The target was a PX domain-containing protein from Aphanomyces: MQLPLVSVPCSPIVDMPHHPVKDITSITDATCCVRGTCLSKSYHGLFPSVEIGFDIRVEHPSDSWVVRCTLRDVDTLHHNLRQNISDRSFHEDISRLLCPKLPLFHRRDMLVIKGLCVDLDHYVDELVKLCHRFTTKKRTADTDTVLVEGYLRAFLTANATTPI

The starting nanobody, numbered sequentially along the chain, was: QVQLVETGGGLVQPGGSLRLSCTASGFTFHYYAMHWVRQAPGKGLEWLSSIDGILDKPSYADSVKGRFTISRDNAKNTLYLQMNSLQPDDTAVYFCARSPSPFQEREMAYWGQGTQVTVSS

All structures and outcomes here come from computational prediction, and real binding could differ.

The first mutant, T28S in CDR1, left predicted affinity essentially unchanged. Thr28 had no consistent contact, and serine only grazed target His18 and Ala158. Elsewhere, gains and losses were mixed: binder Tyr32 picked up packing on target Ala158, for example, while binder Glu105 lost its hydrogen bond to target Asn80. The starting sequence remained the working design.

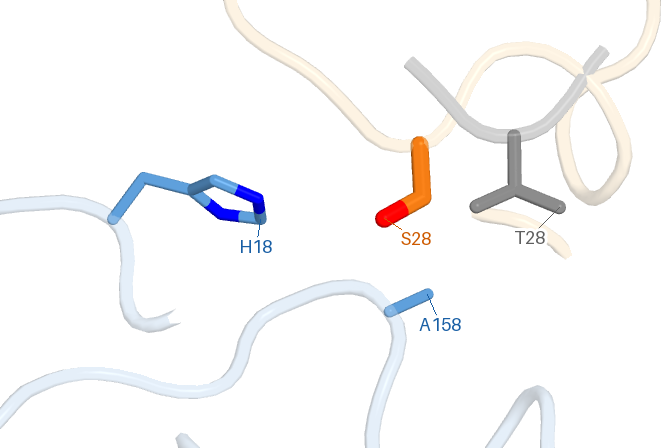
T28S near target His18 and Ala158, with the old side chain gray, the new one orange and target residues blue. Throughout, dashed lines are the polar contacts of just the one model drawn; the discussion ignores those that don't recur across predictions.

L55I in CDR2 outperformed the working design in silico. Leu55 had packed against the target's helical residues Asn84 and Leu147; isoleucine kept both and also reached Tyr151. The two side chains are equal in size, so branching nearer the backbone may have suited this surface better. L55I was carried forward.

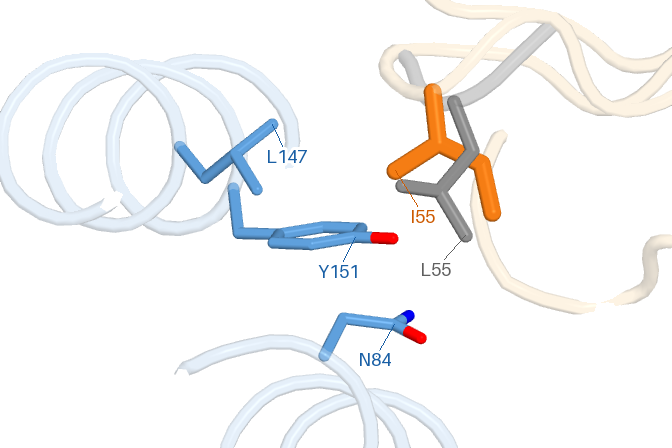
L55I with target Asn84, Leu147 and Tyr151.

With Y31F in CDR1 plus P100S and E105D in CDR3, predicted affinity fell sharply. Tyr31 had rested on target Arg153, Ala154 and Ala158, Pro100 had packed on target Tyr43, and Glu105 had hydrogen-bonded to target Asn80. The mutations removed a hydroxyl, loosened the backbone and shortened an acidic side chain. No reliable complex emerged, and the three effects could not be separated.

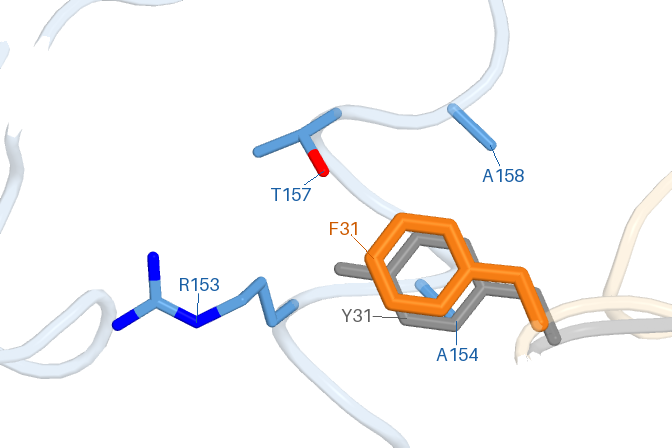
Y31F with target Arg153, Ala154, Thr157 and Ala158.

A mutant combining Y32F in CDR1 with P100L and E107R in CDR3 underperformed badly in silico and could not be placed with confidence. Tyr32 had only brushed the target, and Pro100 had lain against target Tyr43. Glu107 had done more, packing on target Tyr43 and His44, hydrogen-bonding to the Gly45 backbone and forming a salt bridge with Arg72. Putting a positive charge beside that arginine was a plausible cause, though it was not tested alone.

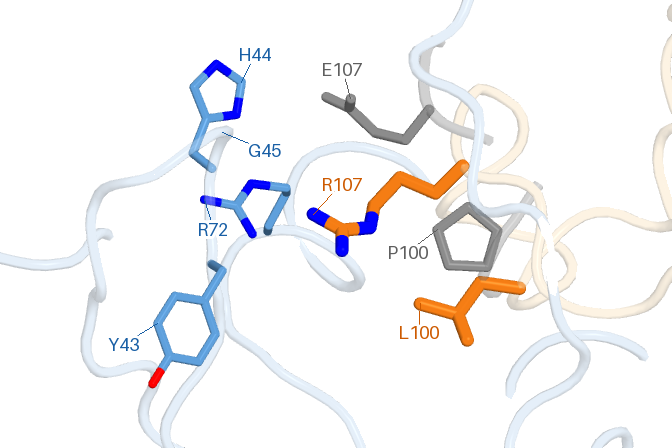
E107R and P100L with target Tyr43, His44, Gly45 and Arg72.

T28S returned alongside D52G in CDR2 and P100A in CDR3, and predicted affinity rose. Ser28 again grazed the target, position 52 made no lasting contact either way, and Ala100 kept only a light touch on target Tyr43. The nanobody shifted, however. Its Ile54 gained packing on target Ala154, and its Gln104 packed on target Arg72 and hydrogen-bonded to that residue's backbone. Losses included the contact between binder Ile55 and target Tyr151. Smaller side chains may have let the loops settle better, but no single mutation could be credited. All three joined the working design.

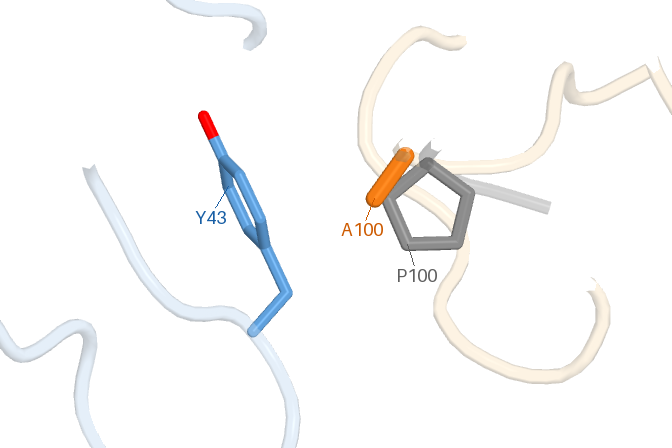
P100A beside target Tyr43.

I54L in CDR2 underperformed this new working design in silico. Leucine retained isoleucine's packing on target Tyr151 and Ala154 and added Gly150 on the same helix, so the contacts did not explain the decline. Ile54 stayed.

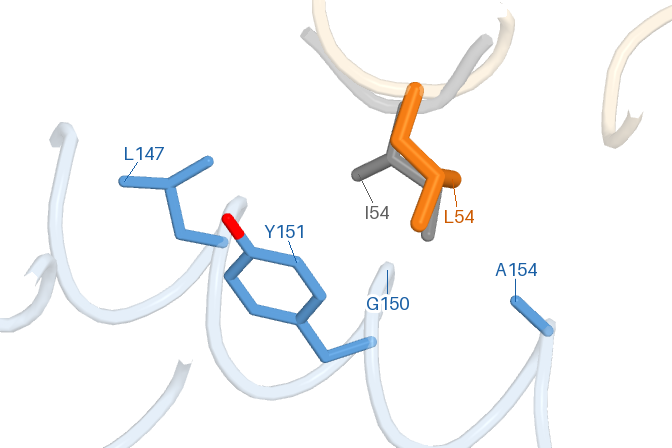
I54L with target Leu147, Gly150, Tyr151 and Ala154.

E107Y in CDR3 brought a steep fall in predicted affinity. Glutamate had lain against target Tyr43 and His44 while pairing with Arg72; with tyrosine, no dependable binding mode was found. A bulky neutral ring cannot form that salt bridge. Together with the earlier mutant containing Arg107, this suggested a need for negative charge here.

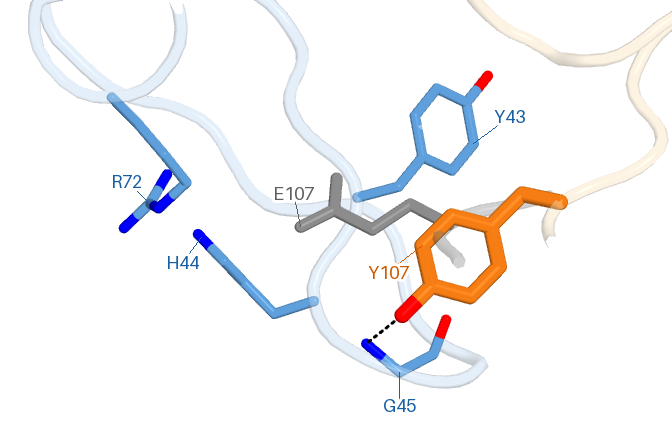
E107Y with target Tyr43, His44, Gly45 and Arg72.

The CDR3 mutations S101R, R106V and Y110D together underperformed by a wide margin in silico, leaving the nanobody's placement uncertain. Of the original residues, only Ser101 had a steady contact, a hydrogen bond to target Asp73. Arginine can pair with aspartate, but may have been too long for a spot occupied by serine. The other two mutations could also have disturbed the loop.

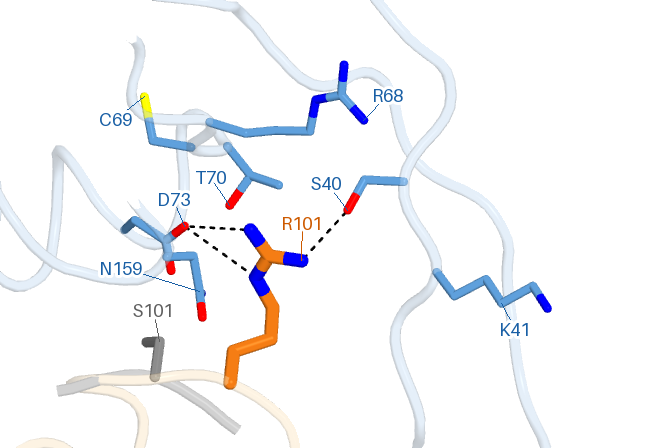
S101R among target residues including Arg68, Thr70, Asp73 and Asn159.

When H30E was introduced in CDR1, predicted affinity rose. Neither histidine nor glutamate touched the target consistently, so direct contacts offered no explanation. Longer-range electrostatics or a change in loop shape might have contributed. Glu30 became part of the working design.

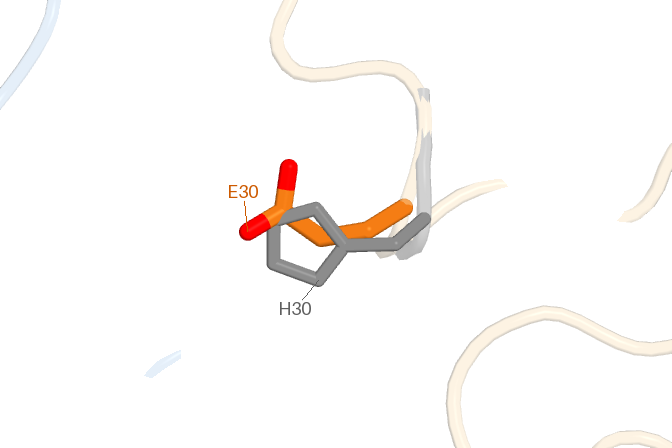
H30E, with no target residue near enough to be drawn.

F103L in CDR3 greatly underperformed in silico. Phe103 had nestled among the target's helical residues Asp73, Thr76, Leu77, Ala154 and Phe155, with a backbone hydrogen bond to Thr76. Leucine lost that bond and the Ala154 contact. The nanobody also moved, its Tyr32 losing a hydrogen bond to the target's Ala158 backbone and its Glu107 losing packing on target Tyr43 and His44. Hydrophobicity alone was apparently no substitute for the large, flat ring.

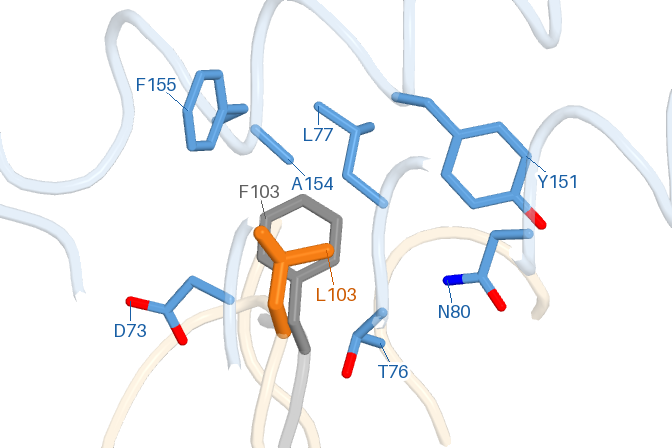
F103L among target residues including Asp73, Thr76, Leu77, Ala154 and Phe155.

Next door, Q104S caused predicted affinity to fall heavily. Gln104 had packed on target Arg72 and hydrogen-bonded to its side chain, its backbone and neighboring Asp73. Serine is polar too, but was probably too short to reproduce the network made by glutamine's amide. The mutant gave no trustworthy complex.

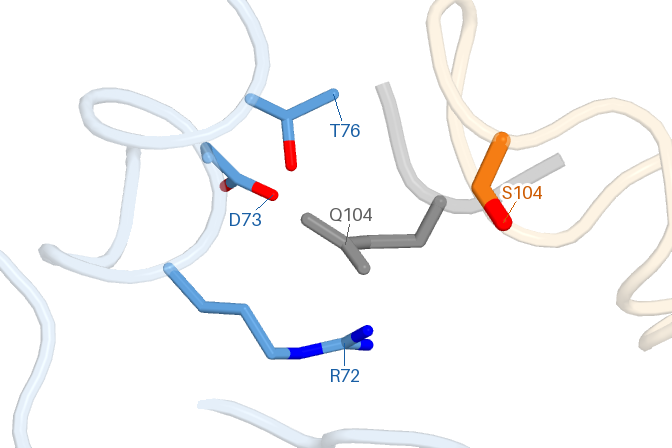
Q104S with target Arg72, Asp73 and Thr76.

Y31L, I54V and F103L, one in each CDR, together underperformed severely in silico, with no well-defined binding orientation. Each mutation shrank a residue that had packed on target Ala154 and its surroundings. F103L had already been very costly alone, so this mutant said little about the other two.

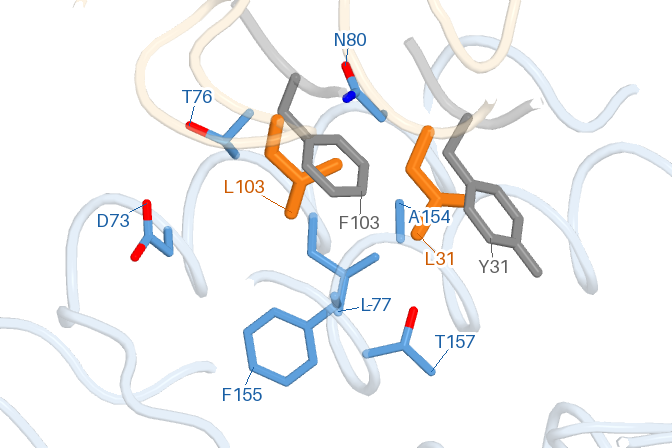
F103L and Y31L with target residues including Thr76, Leu77, Ala154, Phe155 and Thr157.

For S28I in CDR1, I55L in CDR2 and M108L in CDR3, predicted affinity fell. Ile28 lost serine's light contacts, while Leu55 packed on target Asn84 as well as Leu147. Position 108 went from grazing target Tyr43 to grazing the target's N-terminal stretch. The nanobody shifted, bringing its framework Trp47 onto target Met1 and Leu3 and pulling its Tyr32 off target Ala158. The result agreed with the earlier preference for Ile55, although any of the three could have contributed.

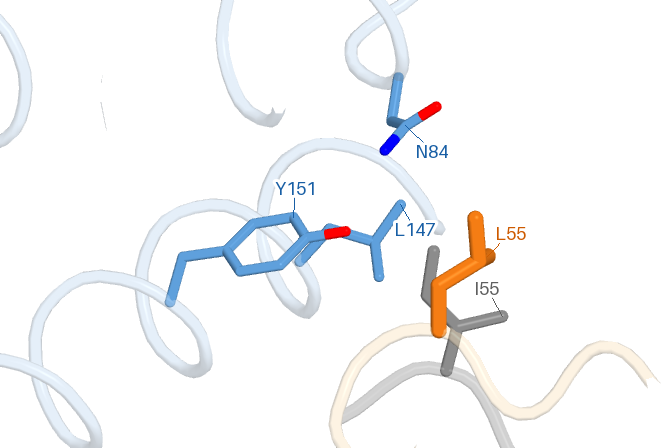
I55L with target Asn84, Leu147 and Tyr151.

F103V in CDR3 produced a large fall in predicted affinity. Valine reached only target Asp73 and Thr76, giving up Leu77, Ala154, Phe155 and the backbone hydrogen bond. As with leucine, binder Tyr32 lost its hydrogen bond and Glu107 its packing. New packing by binder Ile54 and Gln104 did not compensate, supporting the idea that phenylalanine anchored the wider interface.

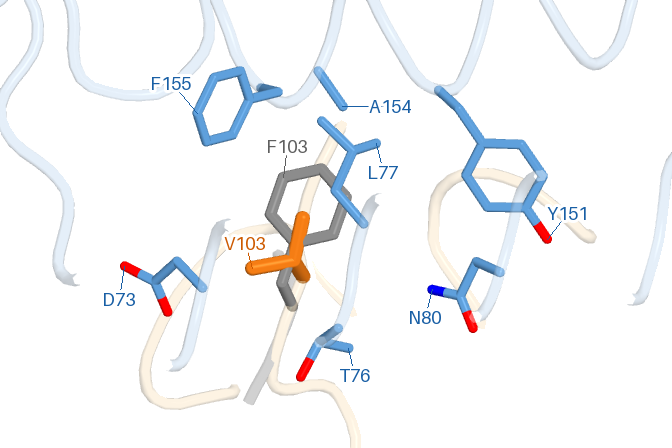
F103V among target residues including Asp73, Thr76, Leu77 and Phe155.

A mutant carrying S101I, P102A and Y110F in CDR3 strongly underperformed in silico and had no reliable placement. Isoleucine lacked the hydroxyl Ser101 could offer target Asp73, and alanine lacked the Pro102 ring that had packed on target Ala154 and Ala158. Tyr110 had only skimmed target Asp15, making the first two mutations likelier causes, though neither was isolated.

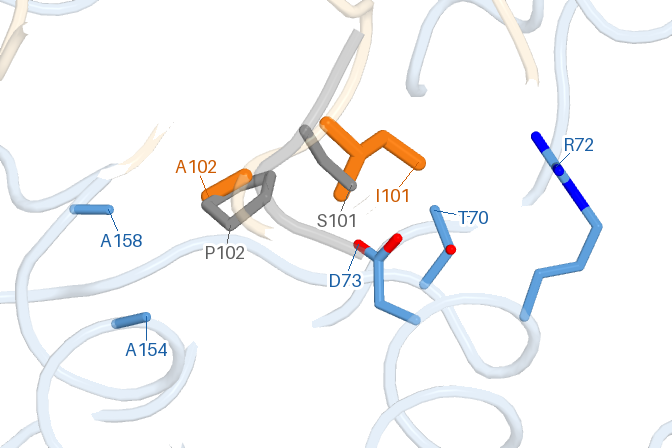
P102A and S101I laid onto the working design's pose, with target Thr70, Arg72, Asp73, Ala154 and Ala158.

The best design overall carried T28S, H30E, D52G, L55I and P100A, and far outperformed the start in silico, with a confidently modelled interface: QVQLVETGGGLVQPGGSLRLSCTASGFSFEYYAMHWVRQAPGKGLEWLSSIGGIIDKPSYADSVKGRFTISRDNAKNTLYLQMNSLQPDDTAVYFCARSASPFQEREMAYWGQGTQVTVSS

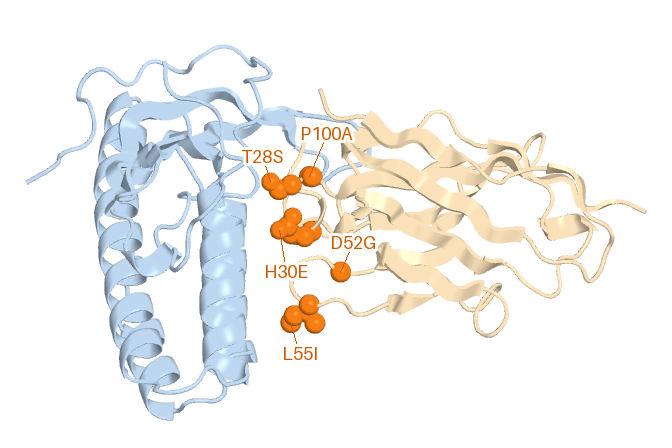
The final complex, with the target pale blue, the nanobody pale orange and side chains that differ from the start as orange spheres.

Against this target, the predictions favored a binder built around CDR3. Single mutations supported three preferences most clearly: aromatic Phe103 spanning the helical patch from target Leu77 to Phe155, long polar Gln104 bonding to target Arg72 and Asp73, and acidic Glu107 pairing with Arg72. Small polar Ser101 and rigid Pro102 also sat in the interface, though they were changed only in combinations.

Around that core, binder Tyr31 and Tyr32 covered the area around target Ala158, and isoleucine was favored over leucine at binder positions 54 and 55. Glu30 helped without a steady contact, and Ser28, Gly52 and Ala100 helped as a group. The predictions argued against shrinking positions 103 or 104, removing the negative charge at 107 and, less certainly, adding bulk at 101.